Interviewer: How does an antibody grip a surface that mixes small, polar serines with an exposed tyrosine and charges of both signs? That is the problem at this site on a Streptomyces LexA repressor DNA-binding domain-containing protein.

The target is: MLVKDHLTERQERILKCIRDWIAEHGEAPSVREIGRAVGLSSKSSVAYQLDRMEQLGVIDRSVRRGRGRGIALPR

The starting antibody Fv is: VH: EVQLVQSGAEVKKPGESLKISCKGSGYDFTSYMIGWVRQMPGKGLEWMGMIYVDTSRTRYSPSFQGQVTISADKSITTAYLQWSSLKASDTAMYYCARMPPDFGDDPDMPWGQGTLVTVSS VL: DIVMTQTPLSSPVTLGQPASISCRSSQSLLDLKGDYELSWLQQRPGQPPRLLIYKASNRFSGVPDRFSGSGAGTDFTLKISRVEAEDVGVYYCMQVLELPSTFGGGTKVEIK

Modelled complex:
């Protein structure tokens, strides 16, 4: 299934941000880093988008990484 | 045209339960939050809490946590505010408002017309 | 929670004269994009509130140009350059930076 058919343009930018950040830094970006990168104004706004994207299955926040926190991309 | 239409005025006795509604139309209901605001007679506005309609996640202001329940039914584009046991001090005007996911993108905040709740012996 | 403090509580004004309302927040309202997430609402008698000003200084659609907002950081001001009879009501500042959002205590504008 093409998950892209359910993502908003903002959510696609968030997903790209997370993917690129992990590739560059080896860990997921913070909520604040995501907000700045994709033009969201608050941590609450980012958290809302991440909650929605997790419900859609395009990100996984249940997995502990390194220091036991972060965002993973399912595959 | 965005509209929020609230249920009609209520006259209740202390100890009774109540569920009031806010029906949204003219927009994608699941793309926004609904917040509830209390205005006691002659007093200012107080946020009670809000719900992200699509995730059902709620956020309550501290003084209202545990005092009311906020919920939504996406299938009929309706949000709810409910009490399990009303007190006389719950007498107030109650407004719903549509809140954008990010006020930085969309500053608009349409309001319902209000629901007057009167709780008296 | 971000506490919002409004002054004055009441502003009786002669018709045609200016009114000025102050709002102070307990912390900076600067968002991640560099804007101040401070809104001003007007509530006319018997009506629900309506949005006047967003991001501290932007007039919402349909709001007369006699209303202006200014400020930065934690200190914000709403001005009405020439008060008209239809401007009677209660004015609230509201922060929309963090959930839960919070209101100021309100300022009643009335004609004396």
């Amino acid at each position: 299934m093409l998950v892209k058919d359910h993502l908003t343009e903002r959510q696609e930018r968030i997903l790209k941000c997370i993917r690129d950040w992990i590739a560059e830094h080896g860990e997921a970006p913070s909520v604040r880093e995501i907000g700045r990168a994709v033009g969201l104004s608050s941590k609450s706004s980012v958290a809302y988008q991440l909650d929605r994207m997790e419900q859609l299955g395009v990100i996984d926040r249940s997995v502990r990484r390194g220091r036991g926190r972060g965002i993973a991309l399912p595959r | 045209e965005v509209q929020l239409v609230q249920s009609g005025a209520e006259v209740k006795k202390p100890g009774e339960s109540l569920k009031i509604s806010c029906k949204g139309s003219g927009y994608d209901f699941t793309s926004y939050m609904i917040g509830w605001v209390r205005q006691m007679p002659g007093k200012g506005l107080e946020w009670m809490g809000m719900i992200y309609v699509d995730t059902s996640r709620t956020r309550y202001s501290p003084s209202f946590q545990g005092q009311v329940t906020i919920s939504a039914d996406k299938s009929i584009t309706t949000a709810y505010l409910q009490w399990s046991s009303l007190k006389a001090s719950d007498t107030a005007m109650y407004y719903c408002a549509r809140m954008p996911p990010d006020f930085g993108d969309d500053p608009d905040m349409p309001w319902g017309q209000g629901t007057l709740v009167t709780v008296s012996s | 929670d971000i506490v919002m403090t409004q002054t004055p509580l009441s502003s009786p004004v002669t018709l045609g004269q200016p009114a000025s309302i102050s709002c102070r927040s307990s912390q900076s309202l600067l968002d991640l994009k560099g804007d101040y997430e401070l809104s001003w609402l007007q509530q006319r008698p018997g009506q629900p509130p309506r949005l006047l000003i967003y991001k501290a200084s932007n007039r919402f659609s349909g709001v007369p140009d006699r209303f202006s907002g200014s400020g930065a950081g934690t200190d914000f001001t709403l001005k009405i350059s020439r008060v008209e009879a239809e401007d009677v009501g209660v004015y609230y500042c509201m922060q929309v930076l963090e959930l839960p959002s919070t209101f100021g205590g309100g300022t009643k504008v009335e004609i004396k």

Designer: It has to match shape and charge while repaying the cost of taking polar groups out of water. Every structure and every change in binding here comes from computation, not measurement. Numbering runs sequentially along each chain and follows no antibody scheme.

Interviewer: What does light-chain Leu32 to Asp do, in CDR-L1?

Designer: Predicted binding is weaker, so the start remains the running best. The leucine rests against target Arg32, Gly35, Arg36, Ser41 and Ser42, and its backbone hydrogen-bonds to that of Ser41. The variant has no reliable pose, but I infer that nonpolar bulk matters more here than a charge complementing the arginines.

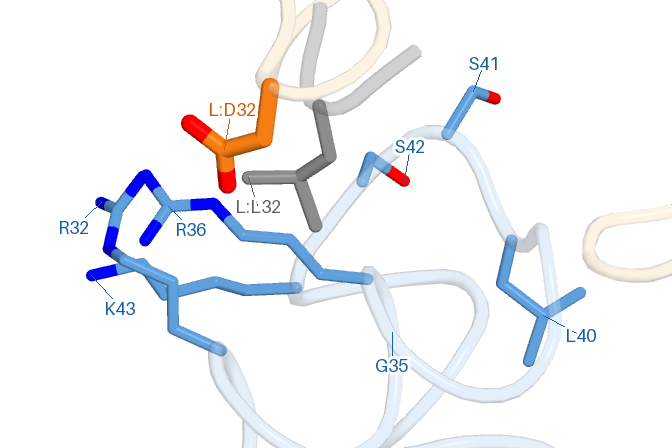
Light-chain Leu32 to Asp, overlaid on the earlier pose near target Arg32, Arg36 and Ser41, with the old side chain gray, the new one orange and the target's residues blue. Throughout, dashed lines are the polar contacts of just the one model drawn; a bond that most other predictions lack is treated as absent in the text.

Interviewer: And light-chain Leu32 to Phe, with light-chain Glu98 to Asp in CDR-L3?

Designer: This variant is more likely to bind, by the model, and becomes the running best. Phenylalanine keeps the backbone bond and trades contact with target Arg36 for Lys43, while position 98 only grazes target Ser44 either way. Heavy-chain Pro101 loses its backbone bond to target Ser45. The broad ring may cover this patch better, though neither substitution is tested alone.

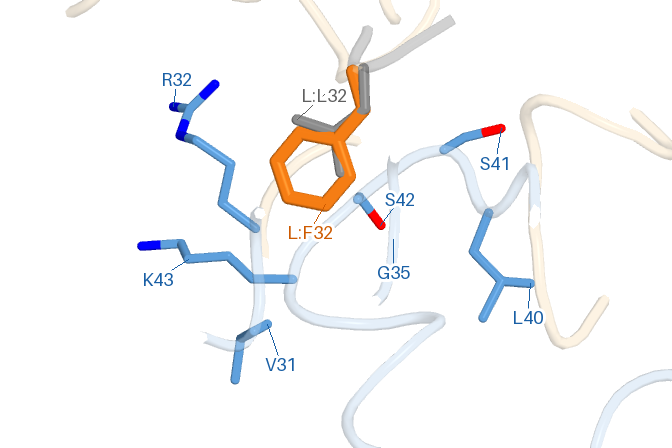
Light-chain Leu32 to Phe, beside target Arg32, Gly35, Ser41 and Lys43.

Interviewer: What about light-chain Asp31 to Thr with light-chain Phe32 to Tyr?

Designer: Predicted binding is far weaker. Both original residues touch target Ser41, and the variant cannot be placed with confidence. The lost charge or the ring's added hydroxyl could be responsible.

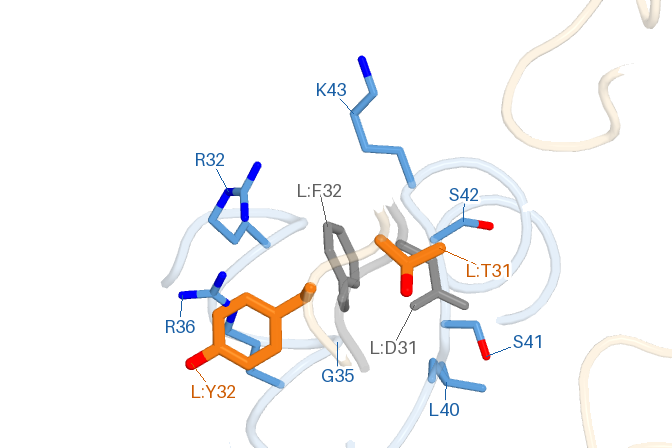
Light-chain Asp31 to Thr and Phe32 to Tyr, overlaid on the earlier pose near target Arg32, Ser41 and Ser42.

Interviewer: How does heavy-chain Thr30 to Ile fare, in CDR-H1?

Designer: Predicted binding is about the same, and threonine stays. It only brushes target Tyr48, and isoleucine finds no consistent contact, as suits a position at the rim.

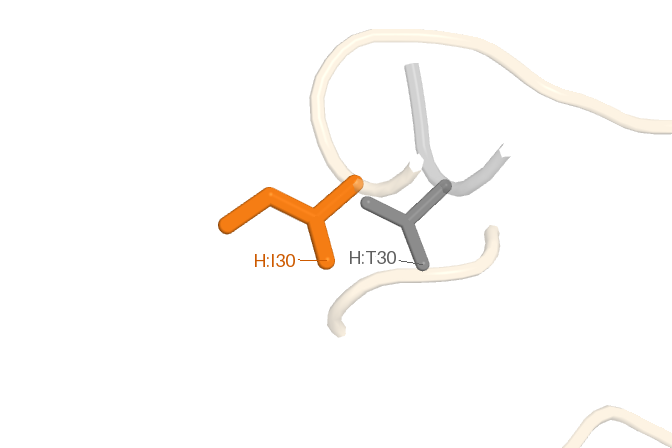
Heavy-chain Thr30 to Ile, with no target residue near enough to draw.

Interviewer: And heavy-chain Thr55 to Ile, in CDR-H2?

Designer: Predicted binding is stronger, and the substitution joins the running best. Both residues lie against target Arg52 and Gln55, although threonine's backbone hydrogen bond to Gln55 disappears. Isoleucine plausibly fits better against the carbon stretches of those long polar side chains.

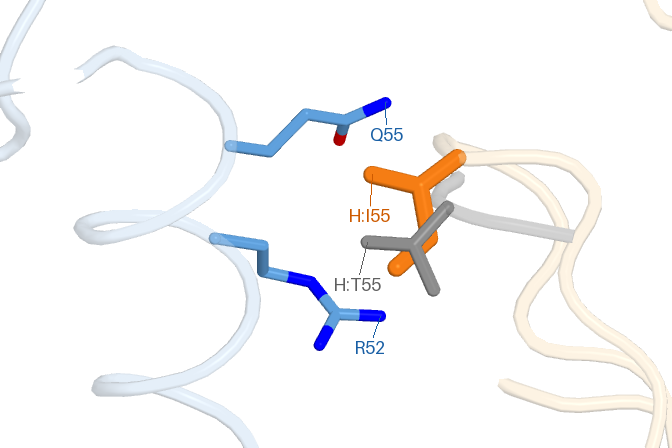
Heavy-chain Thr55 to Ile, beside target Arg52 and Gln55.

Interviewer: Suppose we pair heavy-chain Pro101 to Ile, in CDR-H3, with light-chain Leu97 to Asp, in CDR-L3.

Designer: By the model, that variant is far less likely to bind. Isoleucine touches target Tyr48 as proline does. Aspartate extends leucine's backbone bonding from target Ser44 to Lys43 and forms a salt bridge with that lysine. However, heavy-chain Met33 loses target Tyr48, and light-chain Leu99 loses its backbone bond to target Ser44. Proline's rigid ring may be needed to shape its loop.

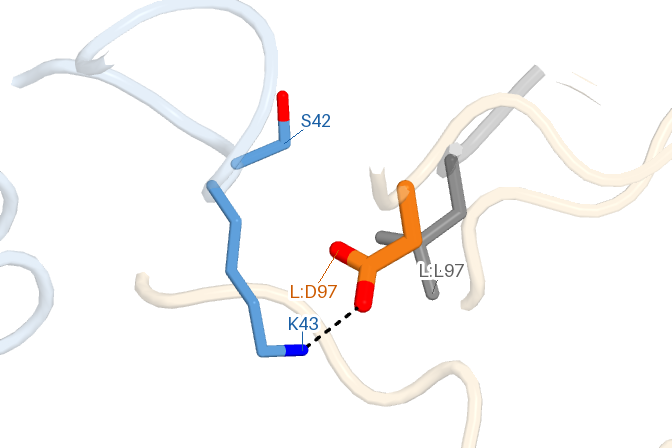
Light-chain Leu97 to Asp, beside target Ser42 and Lys43.

Interviewer: What of light-chain Phe32 to Asn with light-chain Asp98 to Tyr?

Designer: Predicted binding is much weaker, and no dependable pose emerges. In the running best, the phenylalanine spans target Val31, Arg32, Gly35 and Ser41 through Lys43, whereas the aspartate hardly reaches the target. I suspect the lost ring, but the bulky tyrosine could contribute.

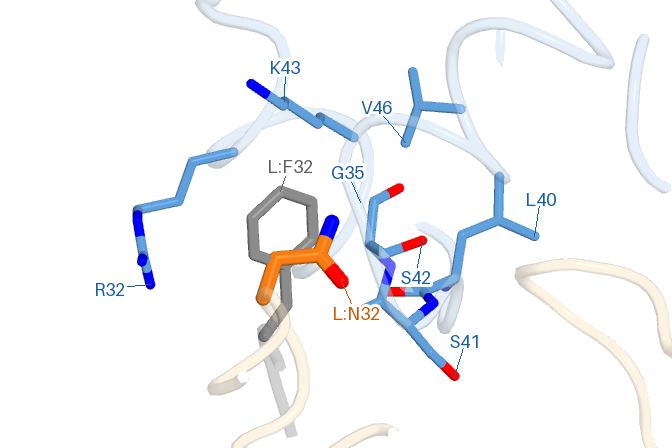
Light-chain Phe32 to Asn, overlaid on the earlier pose near target Arg32, Gly35 and Ser41.

Interviewer: And heavy-chain Tyr52 to Arg, in CDR-H2?

Designer: It is far less likely to bind, by the model. The tyrosine sits against target Tyr48 and Arg52. The variant's placement is uncertain, but it presumably gives up aromatic packing and brings positive charges together.

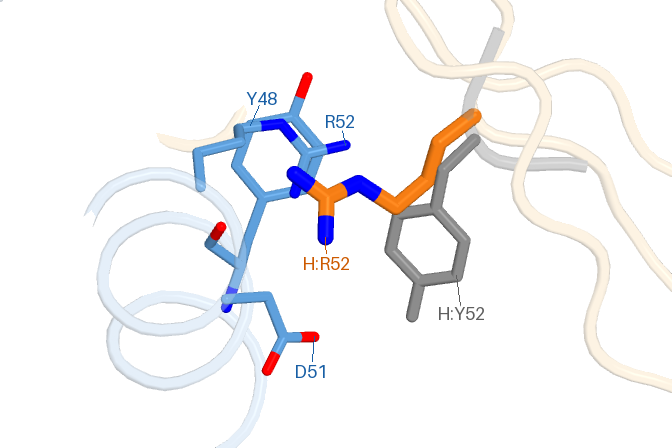
Heavy-chain Tyr52 to Arg, overlaid on the earlier pose near target Tyr48, Asp51 and Arg52.

Interviewer: Within CDR-H3, what about heavy-chain Pro101 to Ile plus Gly104 to Ser?

Designer: Predicted binding is weaker. Position 101 still meets target Tyr48, and serine, like glycine, only skims the target around Ser41. Heavy-chain Met33 loses target Tyr48 in both variants lacking the proline, which suggests a shared disturbance without proving it.

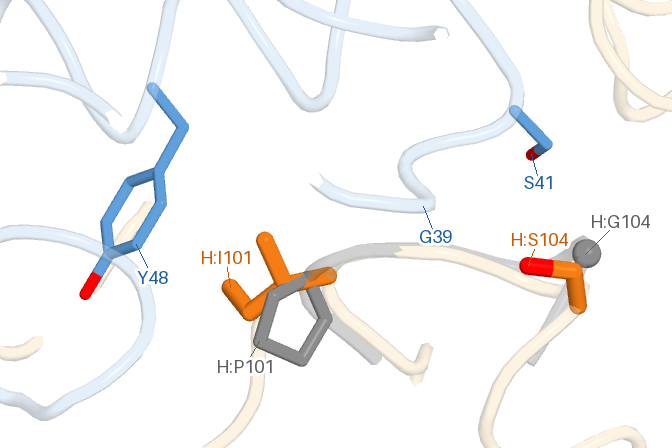
Heavy-chain Pro101 to Ile and Gly104 to Ser, with target Gly39, Ser41 and Tyr48.

Interviewer: And heavy-chain Gly104 to Ala alone?

Designer: That makes predicted binding far weaker. Either residue scarcely meets target Ser41, but heavy-chain Asp102 loses its packing there, and light-chain Leu99 loses its bond to target Ser44. The loop may need glycine's backbone freedom, though the contacts do not explain why this costs more than the serine-containing pair.

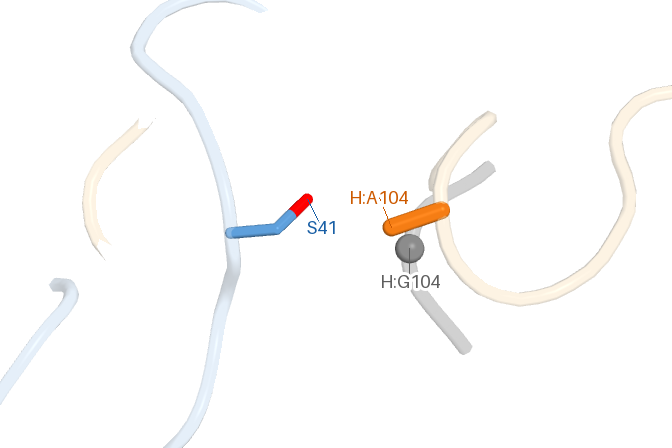
Heavy-chain Gly104 to Ala, near target Ser41.

Interviewer: What happens with light-chain Leu97 to Glu?

Designer: The variant is more likely to bind, by the model, and is the new running best. Leucine offers a backbone hydrogen bond to target Ser44. Glutamate lies against target Ser42, and its backbone bonds to those of Lys43 and Ser44. That fit apparently outweighs the loss of salt bridges from heavy-chain Arg57 and Asp105 to target Asp51 and Arg10, respectively. Aspartate makes similar backbone bonds, so its poor result may reflect the accompanying proline substitution.

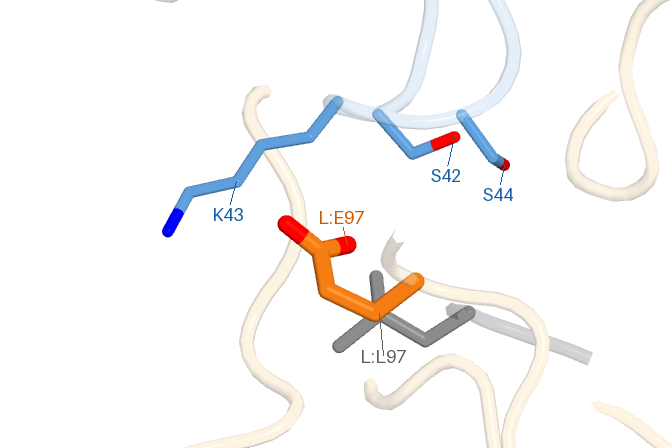
Light-chain Leu97 to Glu, beside target Ser42, Lys43 and Ser44.

Interviewer: How does heavy-chain Tyr52 to Arg do on this background?

Designer: Predicted binding is again far weaker. Here the tyrosine contacts target Tyr48, Asp51 and Arg52, and hydrogen-bonds to Asp51. Arginine keeps only Tyr48, adding a bond to its backbone. The ring seems to bridge this helix face in a way that a flexible cation cannot.

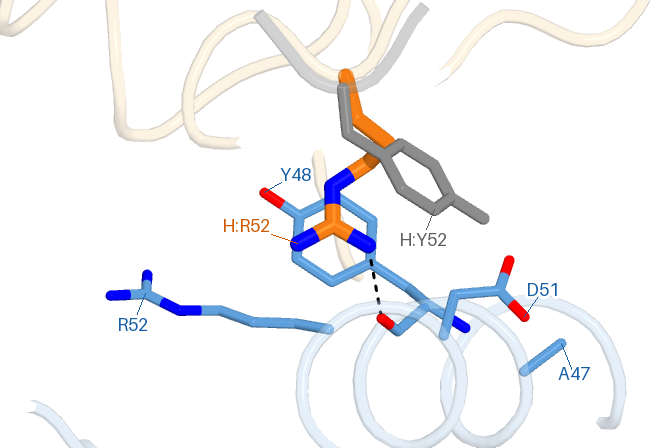
Heavy-chain Tyr52 to Arg, with target Ala47, Tyr48, Asp51 and Arg52.

Interviewer: And heavy-chain Met33 to Ala, in CDR-H1?

Designer: It is about as likely to bind, by the model, so methionine stays. Alanine still touches target Tyr48 and adds a backbone hydrogen bond to it, so the long side chain looks dispensable.

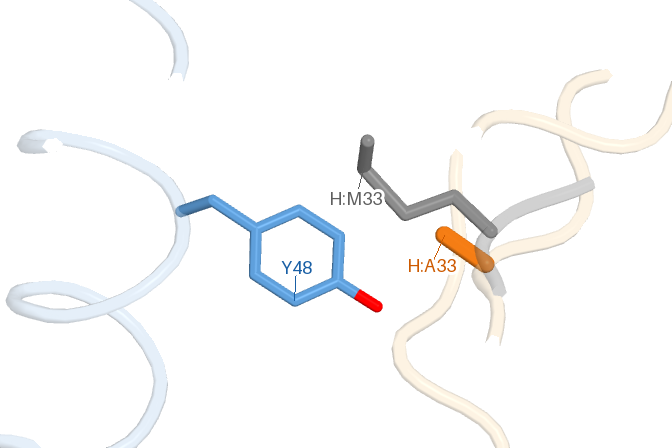
Heavy-chain Met33 to Ala, beside target Tyr48.

Interviewer: What about heavy-chain Ser31 to Arg, in the same loop?

Designer: Predicted binding is essentially unchanged, and serine is retained. Both residues make only glancing contact with target Tyr48, so the extra bulk and charge probably face solvent.

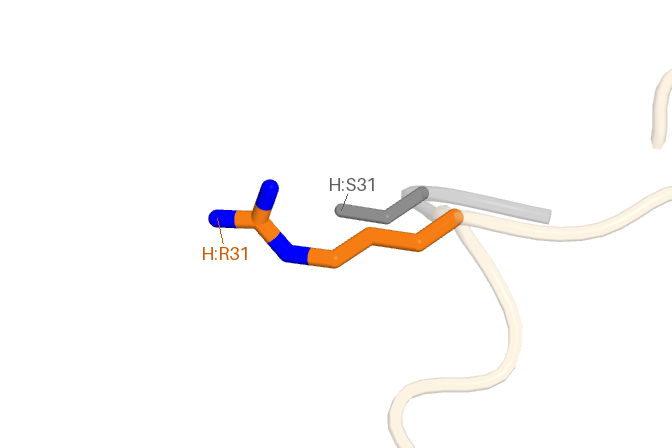
Heavy-chain Ser31 to Arg, with no target residue within drawing range.

Interviewer: Take heavy-chain Arg59 to Trp, in CDR-H2, with light-chain Asp31 to Glu.

Designer: By the model, the pair is much less likely to bind. Arginine forms a salt bridge with target Asp51, despite lying near target Arg61, while tryptophan holds no stable contact. Glutamate keeps aspartate's contacts with target Ser41 and Ser42. The lost bridge is a plausible cause, but heavy-chain Arg57 regains its own bridge to target Asp51, and the longer light-chain acid may also matter.

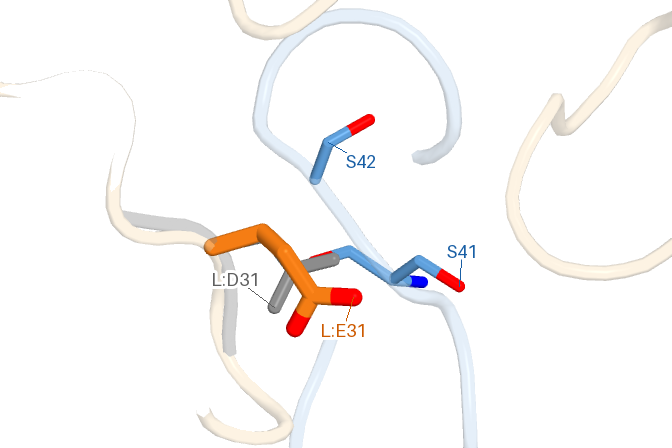
Light-chain Asp31 to Glu, beside target Ser41 and Ser42.

Interviewer: And heavy-chain Ser31 to Ile with light-chain Asp98 to Ser?

Designer: Predicted binding stays about level, and neither is carried forward. Isoleucine gains a backbone hydrogen bond to target Tyr48, and the new serine leans on target Lys43 just as aspartate does. Unless the effects cancel, that contact does not seem to need a charge.

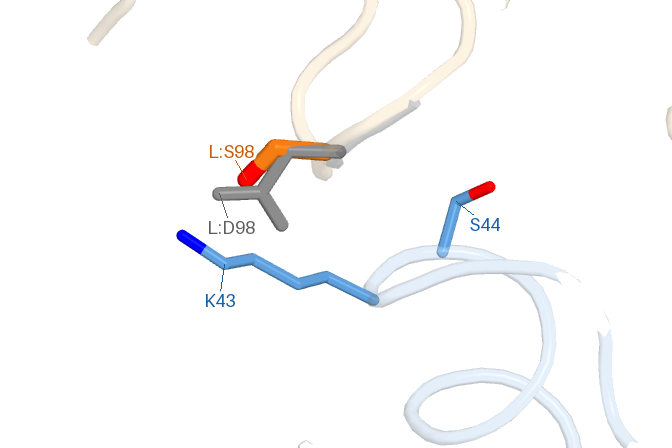
Light-chain Asp98 to Ser, beside target Lys43 and Ser44.

Interviewer: What does heavy-chain Asp54 to Glu do, in CDR-H2?

Designer: Predicted binding is weaker. Either acid forms a salt bridge with target Arg52, but with glutamate, heavy-chain Tyr52 loses contact with target Tyr48. The extra methylene may preserve the bridge at the price of shifting the loop.

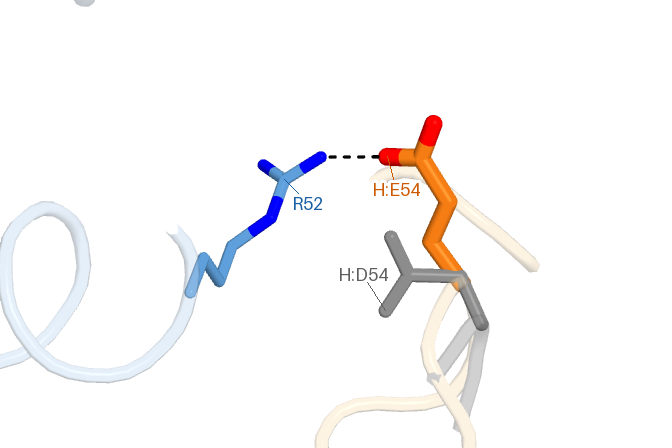
Heavy-chain Asp54 to Glu, beside target Arg52.

Interviewer: Which design comes out best overall?

Designer: The one carrying heavy-chain Thr55 to Ile and light-chain Leu32 to Phe, Leu97 to Glu and Glu98 to Asp. Its predicted binding is far stronger than the start's, with moderate confidence in the modelled interface.

Its sequence is: VH: EVQLVQSGAEVKKPGESLKISCKGSGYDFTSYMIGWVRQMPGKGLEWMGMIYVDISRTRYSPSFQGQVTISADKSITTAYLQWSSLKASDTAMYYCARMPPDFGDDPDMPWGQGTLVTVSS VL: DIVMTQTPLSSPVTLGQPASISCRSSQSLLDFKGDYELSWLQQRPGQPPRLLIYKASNRFSGVPDRFSGSGAGTDFTLKISRVEAEDVGVYYCMQVEDLPSTFGGGTKVEIK

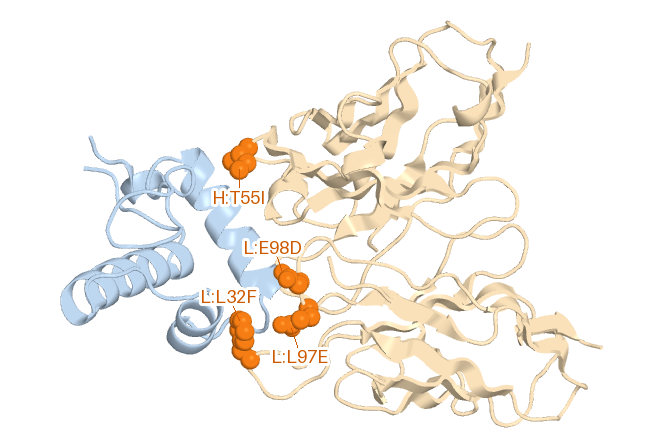
The whole final complex, with the target pale blue, the binder pale orange and side chains that differ from the start as orange spheres.

Interviewer: So what does this target want from a binder?

Designer: On the light chain, the predictions favor a nonpolar residue at 32, phenylalanine in the best design, over the patch around target Gly35 and Ser41. They also favor keeping Asp31 beside it, and Glu97 with its backbone against target Lys43 and Ser44.

On the heavy chain, they favor aromatic Tyr52, short acidic Asp54 and hydrophobic Ile55 along the target helix from Tyr48 to Gln55, probably with Arg59 opposite target Asp51. Heavy-chain Asp102 hydrogen-bonds to target Ser41 and Ser45, and its loop does best retaining Gly104 and, less certainly, Pro101. Heavy-chain positions 30, 31 and 33 appear tolerant.

The predictions argue against an acid at light-chain 32, and perhaps other polar groups there, as well as arginine at heavy-chain 52, a longer acid at heavy-chain 54 and added bulk at heavy-chain 104.